# A nanobody against a Gemmata RelE/ParE toxin

A methionine, with its flexible, sulfur-bearing side chain, sits on a helix of the target, a Gemmata toxin of the type II toxin-antitoxin RelE/ParE family. The binder is a nanobody. All structures and outcomes here come from computation, and none has been measured.

Target sequence: MSAVVSPAAQADTMAIALWYDQQPGRYGTAFNEAVRSAIRAISDAPRQFPPAEDAPTGREFREYFIERFQRRVIYQVRGEDVLVVAVIHSSRRPGAWHRNLPADPPSETT

Starting nanobody: QVQLQESGGGLVQAGGSLRLSCAASGSIDSNYFMGWYRQAPGKQREFVAISNKDRTIYAGSVKGRFTISRDNAKNTVYLQMNSLEPEDTAVYYCNVNNLITEYWGQGTQVTVSA

This is the structural model for those sequences.
Amino acid sequence: MSAVVSPAAQADTMAIALWYDQQPGRYGTAFNEAVRSAIRAISDAPRQFPPAEDAPTGREFREYFIERFQRRVIYQVRGEDVLVVAVIHSSRRPGAWHRNLPADPPSETT
Amino acid sequence: QVQLQESGGGLVQAGGSLRLSCAASGSIDSNYFMGWYRQAPGKQREFVAISNKDRTIYAGSVKGRFTISRDNAKNTVYLQMNSLEPEDTAVYYCNVNNLITEYWGQGTQVTVSA
């Protein structure tokens, strides 16, 4: 079992959790726990979850859906290793959200 | 297994400064976040500051007054706290987190007197 979380995905996750802690209910800790559980499930069975919507051909991208928080954990399967590349809000237009991943997460502001 | 050792807490007058340190011992994953949370009596633990190699994030209440920094060679994170106010009185906790595992320190008391 080998999973790595990119620095960008770590930062996205933390920004989302901090946003939840500023809302009624303060769900930031629960969100981080849900992401951690998702990463554990991915590590246990990397190919059990569906391909990521509109994933580039030639590379194995898959997604884990966190229903409670409406977030998708996007990861790449690289042989025996897993790289988590994004944690994003579910998209109404899947292809559109894909194009914005490298620049900013939907909830990130400076 | 990682152990966190906080230091630098204490009593300070309002307007003063303190510098907190948190040294991590043991093996550290290269992708970890290090940072600080605080908890005042009777309140929920709240976020203060967190950093990794790409990003630094502050709570709005401390932005401009607190600065987080890291010494990666020593696996140590610092919190420079300037212009302290009585509202900053709390136990400050170090946190190390790589989204697979999470570690907390025992906490260090910061008390800001009027």

Numbering is sequential along each chain and follows no antibody scheme. Each mutant is built on and compared with the baseline, the best design so far. The starting design has no reliably modelled position on the target.

## Mutant 1. Is predicted binding diminished by p.Asn31Glu/p.Asn97Gln?

Result: Yes, diminished. The edits put an acid in the binder's CDR1 loop and a longer amide in CDR3. Neither design docks convincingly, so no contacts explain the difference. The baseline stays.

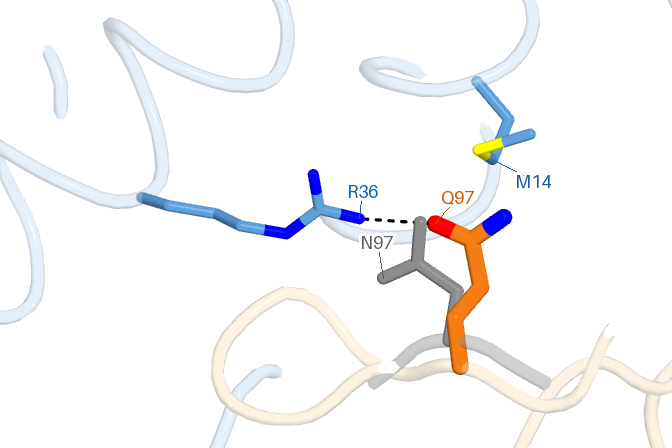
The p.Asn97Gln edit near target Met14 and Arg36, with the old side chain gray, the new one orange and target residues blue. In every panel, a dashed line is a polar contact in that particular model; the text follows the consensus of the predictions, so the two can differ.

## Mutant 2. If we make p.Asn97Ala/p.Leu99Tyr, do we lose predicted affinity?

Result: Yes, predicted affinity falls. CDR3 trades an amide for a methyl group and a leucine for an aromatic ring. There is still no trustworthy pose to interpret, and both edits are dropped.

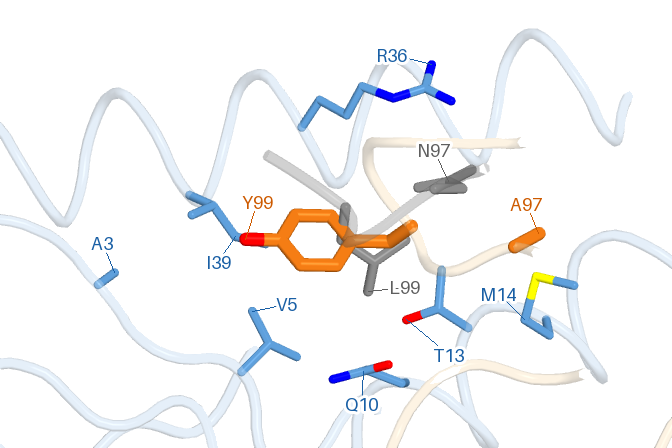
The p.Asn97Ala/p.Leu99Tyr edits with target residues including Val5, Gln10 and Arg36.

## Mutant 3. Should p.Phe33Ala/p.Asp54Val be considered a gain-of-binding variant?

Result: Yes, the predicted gain is large. A credible pose appears, with Ala33 in CDR1 grazing target Gln10 and Met14, and Val54 in CDR2 resting on target Pro7. Removing a bulky ring may let the helix approach, and valine should suit proline's nonpolar ring better than an acid does. The edits share the credit and enter the baseline together.

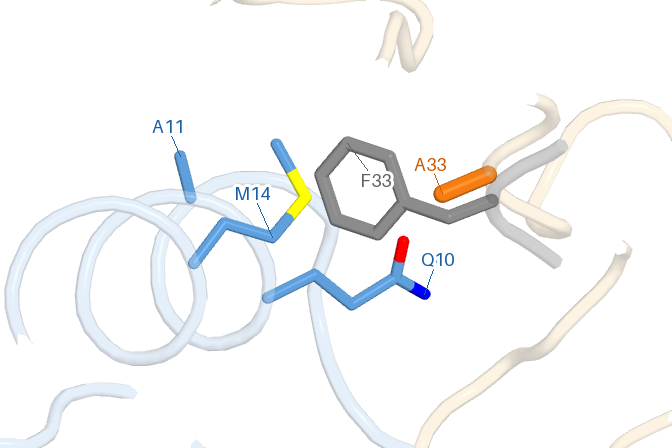
The p.Phe33Ala edit beside target Gln10, Ala11 and Met14.

## Mutant 4. Is binding expected to diminish with p.Asn52Asp?

Result: Yes, it is expected to diminish. Asn52 in CDR2 lies against target Pro7 and hydrogen-bonds to its backbone and to target Gln10. Asp52 only packs against target Ala11, probably because a carboxylate cannot donate hydrogen bonds as an amide does.

Binder Ile57 also loses target Met14. New contacts, including a salt bridge from binder Arg55 to target Asp12, do not compensate, and Asn52 stays.

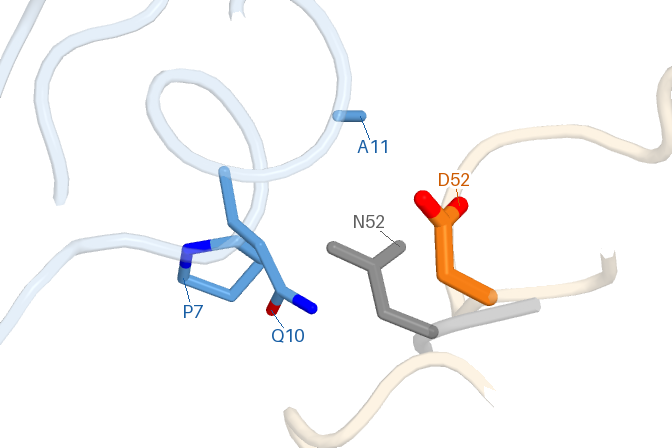
The p.Asn52Asp edit among target Pro7, Gln10 and Ala11.

## Mutant 5. Does p.Tyr32Gln cost us predicted affinity?

Result: Yes, predicted affinity falls. Both tyrosine and glutamine at this CDR1 position only brush target Gln10, and binder Ala33 even gains a backbone hydrogen bond to that residue. The contacts do not explain the decline. Tyr32 is kept.

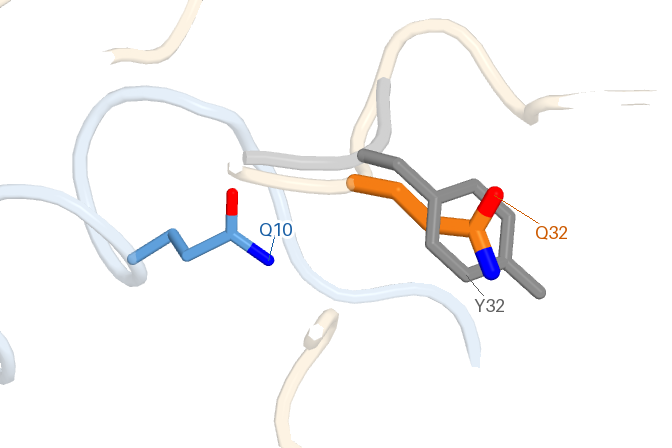
The p.Tyr32Gln edit next to target Gln10.

## Mutant 6. Is p.Arg55Lys/p.Ile57Ala/p.Tyr58Val/p.Asn97Phe a gain-of-binding variant?

Result: No, it is predicted to lose heavily. In the baseline's CDR2, Arg55 packs against target Ala11, Ile57 covers target Met14 and Ala15, and Tyr58 skims target Leu18. Asn97 in CDR3 lightly touches target Gln10.

The mutant has no dependable pose and is discarded. Shrinking Ile57 plausibly strips away nonpolar packing, though any of the edits could contribute.

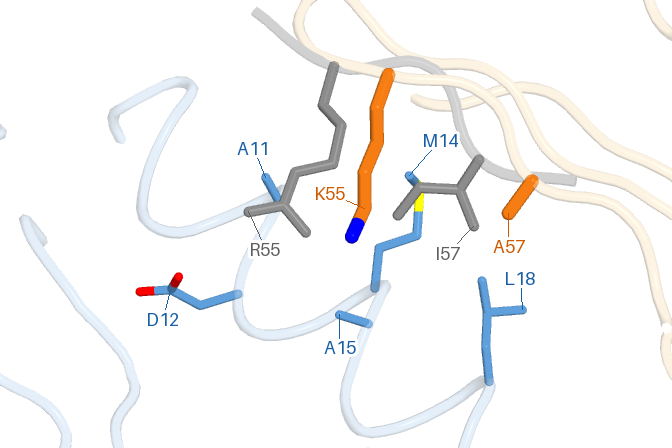
The p.Arg55Lys/p.Ile57Ala edits facing target Ala11, Asp12, Met14, Ala15 and Leu18.

## Mutant 7. Is modelled binding diminished by p.Ile57Phe/p.Ile100Val?

Result: No, modelled binding is enhanced. Phe57 keeps isoleucine's contacts with target Met14 and Ala15 and extends to Ala11 and Leu18. In CDR3, Ile100 packs against target Ala3, Val5 and Ile39, which the shorter Val100 hardly reaches. Wider coverage of the nonpolar helix face is the likelier benefit, but neither edit is tested alone. Both join the baseline.

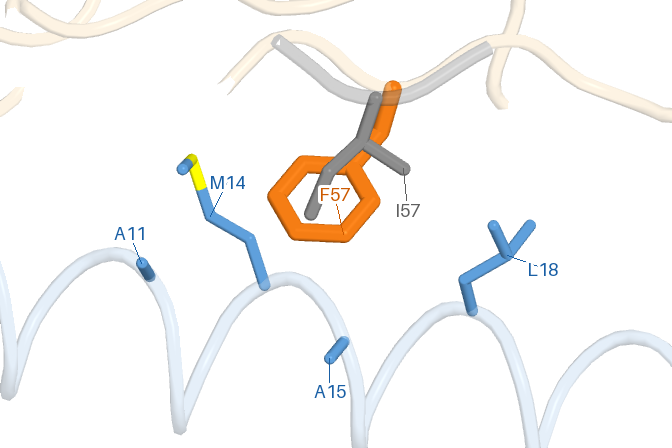
The p.Ile57Phe edit over target Ala11, Met14, Ala15 and Leu18.

## Mutant 8. If we make p.Phe57His, do we lose predicted affinity?

Result: Yes, predicted affinity falls sharply. Phe57 covers target Ala11, Met14, Ala15 and Leu18, whereas the histidine mutant cannot be placed with confidence. Histidine's ring nitrogens need hydrogen-bonding partners, which these side chains lack, so the patch seems to need nonpolar character more than a flat ring. Phe57 stays.

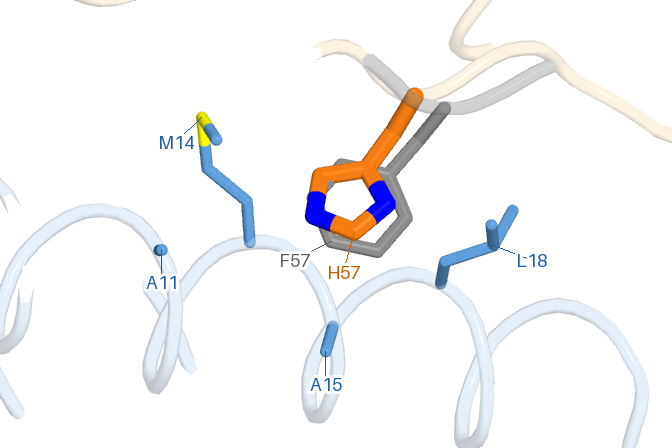
The p.Phe57His edit facing target Ala11, Met14, Ala15 and Leu18.

## Mutant 9. Should p.Asn52Arg/p.Asn98Lys be considered a gain-of-binding variant?

Result: No, the predicted loss is large. Baseline Asn52 bonds to target Gln10 and the Pro7 backbone while packing against Met14, and Asn98 in CDR3 just touches target Val5 and Gln10. With long, positive side chains at both positions, the pose becomes uncertain. Arginine may be too long for asparagine's place, though the lysine could also hurt. Neither is kept.

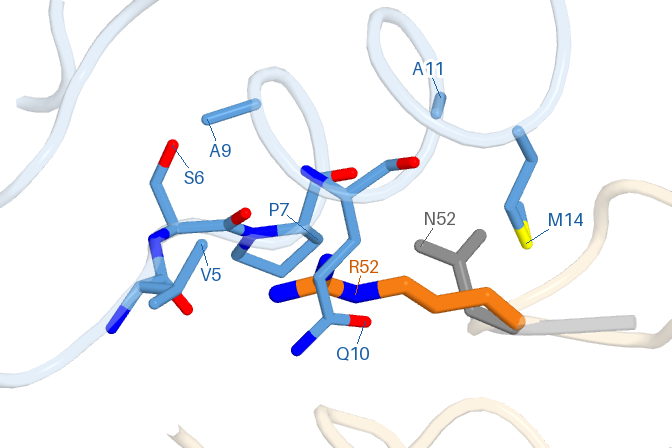
The p.Asn52Arg edit, laid onto the earlier design's pose, near target Pro7, Gln10, Ala11 and Met14.

## Mutant 10. Is predicted binding diminished by p.Asn52Val/p.Phe57Trp/p.Ala59Met/p.Leu99Gln?

Result: Yes, greatly diminished. No reliable pose remains. Valine cannot supply Asn52's side-chain hydrogen bonds, tryptophan adds bulk over the target's Met14 patch, and glutamine puts a polar group where Leu99 packs against target Val5, Gln10 and Thr13. Ala59 in CDR2 has no consistent contact to lose. The causes cannot be separated, and the baseline stands.

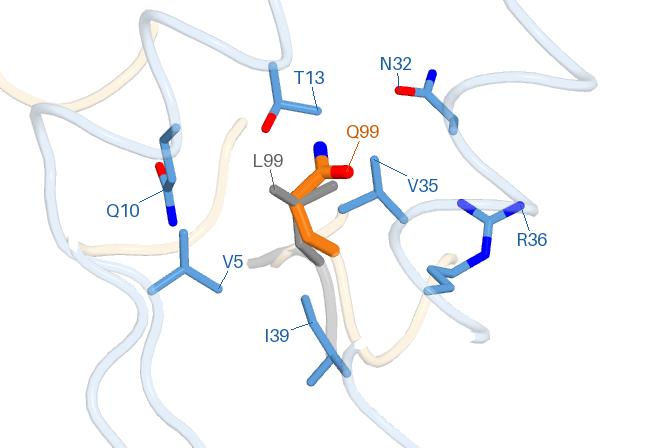
The p.Leu99Gln edit with target residues including Val5, Gln10, Thr13 and Ile39.

## Mutant 11. If we make p.Ile50Phe/p.Phe57Trp/p.Asn98Phe/p.Leu99Gly, do we lose predicted affinity?

Result: Yes, predicted affinity falls steeply. The mutant no longer docks convincingly. Ile50 in CDR2 and Phe57 both lie against target Met14, so enlarging them together may crowd it. In CDR3, a ring replaces the lightly engaged Asn98, while glycine removes the side chain that meets target Val5, Gln10 and Thr13. No single edit can be blamed, and all are dropped.

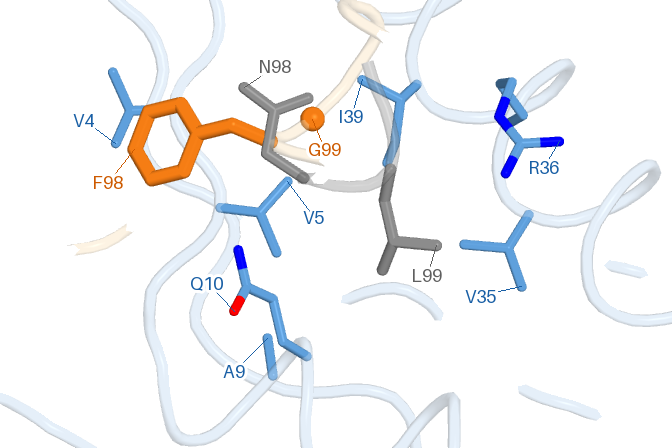
The p.Asn98Phe/p.Leu99Gly edits near target residues including Val5, Gln10 and Arg36.

## Mutant 12. Does p.Asn52Phe/p.Glu102Gln count as a gain-of-binding variant?

Result: No, it is expected to lose much binding. Phenylalanine cannot reproduce Asn52's hydrogen bonds to target Pro7 and Gln10. Glu102 in CDR3 packs against target Arg36 and forms a salt bridge with it, which neutral glutamine cannot do. Either change could explain why no credible pose survives. The baseline is unchanged.

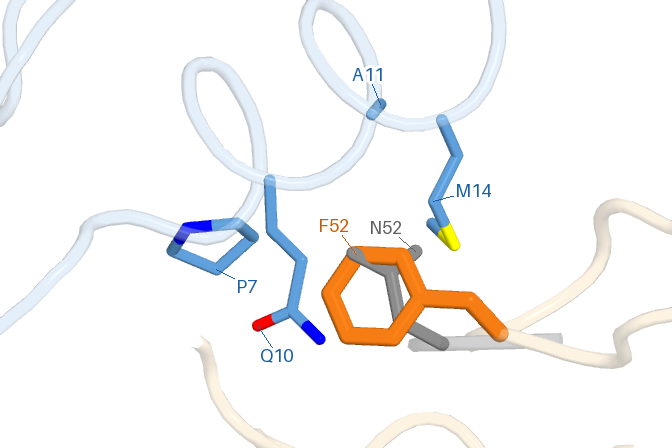
The p.Asn52Phe edit among target Pro7, Gln10, Ala11 and Met14.

## Mutant 13. Is computed binding diminished by p.Lys53Arg/p.Phe57Tyr/p.Ala59Ser/p.Asn97Arg?

Result: Yes, strongly diminished. In the baseline, Lys53 in CDR2 leans on target Pro7, Phe57 covers the nonpolar patch, Ala59 makes no lasting contact, and Asn97 grazes target Arg36. The mutant has no secure pose and is set aside. Arg97 might repel target Arg36, and tyrosine's hydroxyl might suit the patch poorly, but neither effect is isolated.

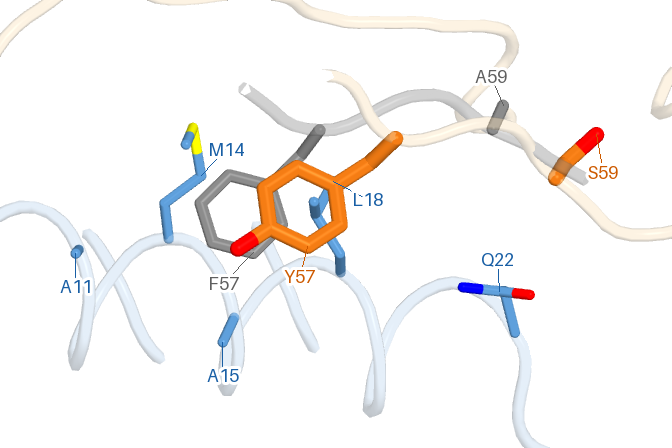
The p.Phe57Tyr/p.Ala59Ser edits near target Ala11, Met14, Ala15, Leu18 and Gln22.

## Mutant 14. If we make p.Asn97Asp, do we lose predicted affinity?

Result: No, we gain predicted affinity. Where Asn97 only grazes target Arg36, Asp97 forms a salt bridge with it and adds a backbone hydrogen bond to target Gln10. Binder Asn31 also gains packing against target Pro7.

Aspartate is nearly the same size as asparagine, so its charge is the probable reason. The swap that is unfavorable at binder position 52 here finds a positive partner. Asp97 enters the baseline.

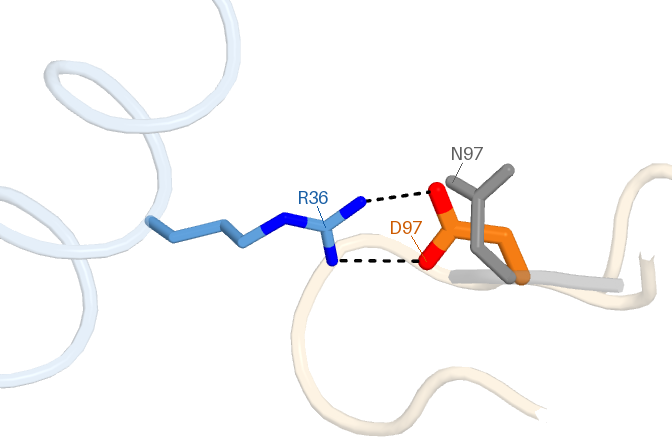
The p.Asn97Asp edit beside target Arg36.

## Mutant 15. Should p.Ala33Leu/p.Phe57Met be considered a gain-of-binding variant?

Result: No, it is predicted to lose binding. Ala33 barely meets target Gln10 and Met14, while Leu33 packs against Gln10 and bonds to it through the backbone. Met57 covers target Met14, Ala15 and Leu18, as Phe57 now does, and adds Ala11.

Binder Asp97 loses its backbone bond to target Gln10, but the otherwise fuller contacts offer no clear explanation. Both edits are dropped.

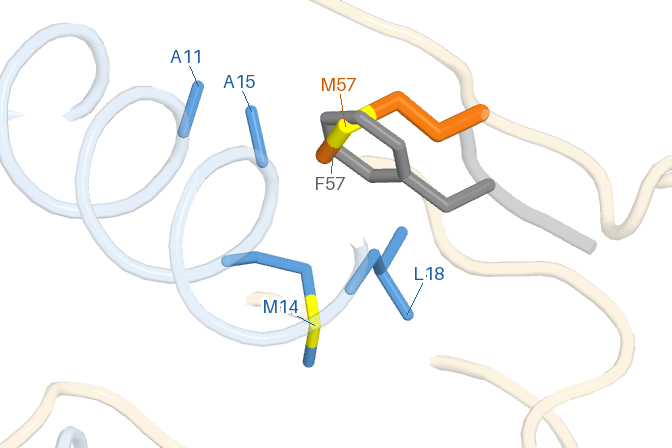
The p.Phe57Met edit over target Ala11, Met14, Ala15 and Leu18.

## Mutant 16. Is predicted binding diminished by p.Tyr32Gln/p.Ile50Thr/p.Arg55Asn/p.Phe57Leu?

Result: Yes, diminished. Gln32 still only brushes target Gln10, and the more polar Thr50 still meets target Met14. Asn55 trades arginine's packing on target Ala11 for faint contact with Ala11 and Met14. Leu57 holds target Met14 and Ala15 but misses Leu18.

Binder Asn31, Asn52 and Asp97 lose hydrogen bonds to target Gln10, although binder Ala33 gains one and Val54 reaches target Ala11. Looser packing and the disturbed bonding may both matter. The baseline holds.

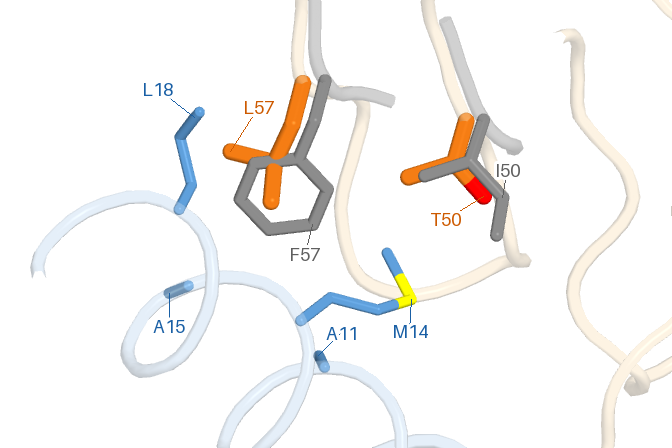
The p.Ile50Thr/p.Phe57Leu edits facing target Ala11, Met14, Ala15 and Leu18.

## Mutant 17. If we make p.Ile50Val/p.Lys53Val/p.Thr56Ile/p.Phe57Leu, do we lose predicted affinity?

Result: No, we gain predicted affinity. Within CDR2, Val50 keeps the contact with target Met14, Val53 takes over lysine's packing on target Pro7, and Leu57 retains target Met14, Ala15 and Leu18. Position 56 makes no stable contact before or after. Binder Val54 gains target Ala11, while Asp97 loses its backbone bond to target Gln10.

Compact nonpolar side chains may seat the loop better, though no edit earns individual credit. Leu57 also appears in mutant 16, which suggests that its companions matter. All four edits are carried forward.

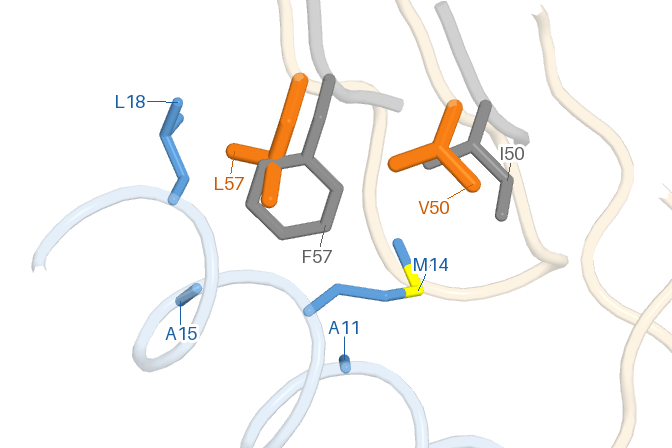
The p.Ile50Val/p.Phe57Leu edits facing target Ala11, Met14, Ala15 and Leu18.

## Mutant 18. Is p.Asn31His/p.Tyr58Leu/p.Asp97Tyr/p.Leu99Trp a gain-of-binding variant?

Result: No, the predicted loss is large. His31 keeps the backbone bond to target Gln10 but exchanges asparagine's hydrogen bond to the target Val5 backbone for packing against Val4. Leu58, like tyrosine, skims target Leu18. Tyr97 gives up the salt bridge with target Arg36 and only grazes Gln10 and Met14. Binder Val54 loses target Ala11.

Trp99 keeps leucine's contacts and adds target Val35, Arg36 and Ile39, but the wider reach apparently cannot offset the lost polar pairings. The baseline stays.

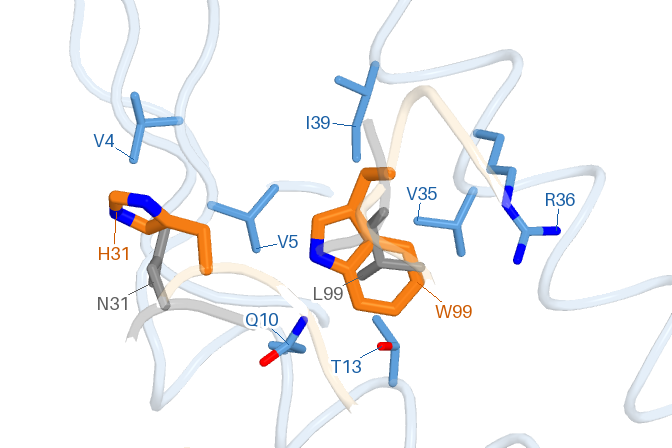
The p.Asn31His/p.Leu99Trp edits with target residues including Val4, Val5, Gln10, Arg36 and Ile39.

## Mutant 19. Is modelled binding diminished by p.Asn52Trp?

Result: Yes, severely diminished. Asn52 bonds to target Gln10 and the Pro7 backbone and packs against Met14. With tryptophan as the only change, the pose is no longer reliable. The large ring probably neither fits the space nor reproduces the amide's bonding, so Asn52 is retained.

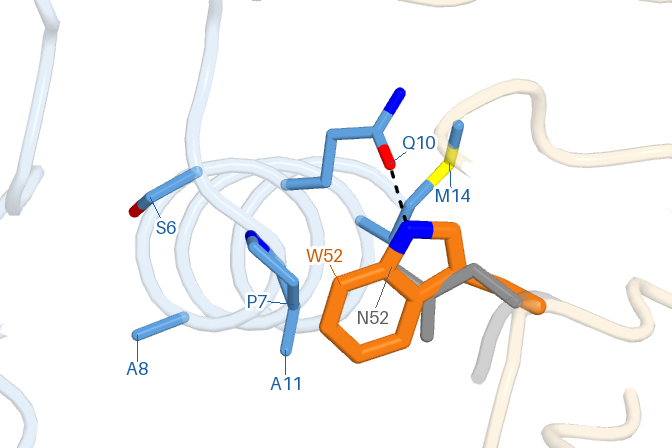
The p.Asn52Trp edit among target residues including Pro7, Gln10, Ala11 and Met14.

## Which design comes out best?

Mutant 17 does, with a confidently modelled interface and far better predicted binding than the start. Its accumulated edits are p.Phe33Ala/p.Ile50Val/p.Lys53Val/p.Asp54Val/p.Thr56Ile/p.Ile57Leu/p.Asn97Asp/p.Ile100Val.

Final nanobody: QVQLQESGGGLVQAGGSLRLSCAASGSIDSNYAMGWYRQAPGKQREFVAVSNVVRILYAGSVKGRFTISRDNAKNTVYLQMNSLEPEDTAVYYCNVDNLVTEYWGQGTQVTVSA

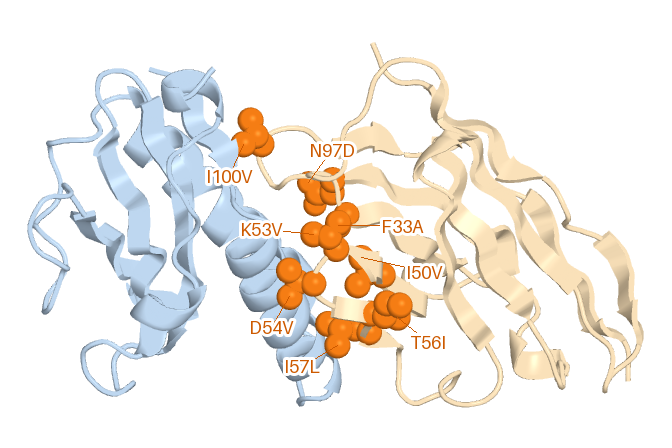
The whole final complex, with the target pale blue, the binder pale orange and side chains that differ from the start as orange spheres.

## What does this target want from a binder?

The predictions favor nonpolar cover along the target helix from Pro7 through Met14 to Leu18. Binder Val53 and Val54 meet Pro7, Val50 meets Met14, and leucine or phenylalanine at binder position 57 spans Met14, Ala15 and Leu18. Binder Arg55 packs against target Ala11, framework Phe47 against target Leu18, and Leu99 against target Val5, Gln10 and Thr13.

They also favor small, well-placed amides. Binder Asn52 bonds to target Gln10 and the Pro7 backbone, and every mutant replacing it fares worse. Binder Asn31 bonds to the target Val5 backbone and, through its own backbone, to Gln10. Acids suit the target's arginines, with binder Asp97 and Glu102 pairing with Arg36 and framework Glu46 with Arg26.

On the binder, the predictions argue against replacing Asn52, putting histidine at 57 or glutamine at 32, and giving up the acids facing target Arg36. Bulk at 33 and tryptophan or tyrosine at 57 look unfavorable too, though only in combination with other edits. Extra contacts alone do not reliably improve predicted binding.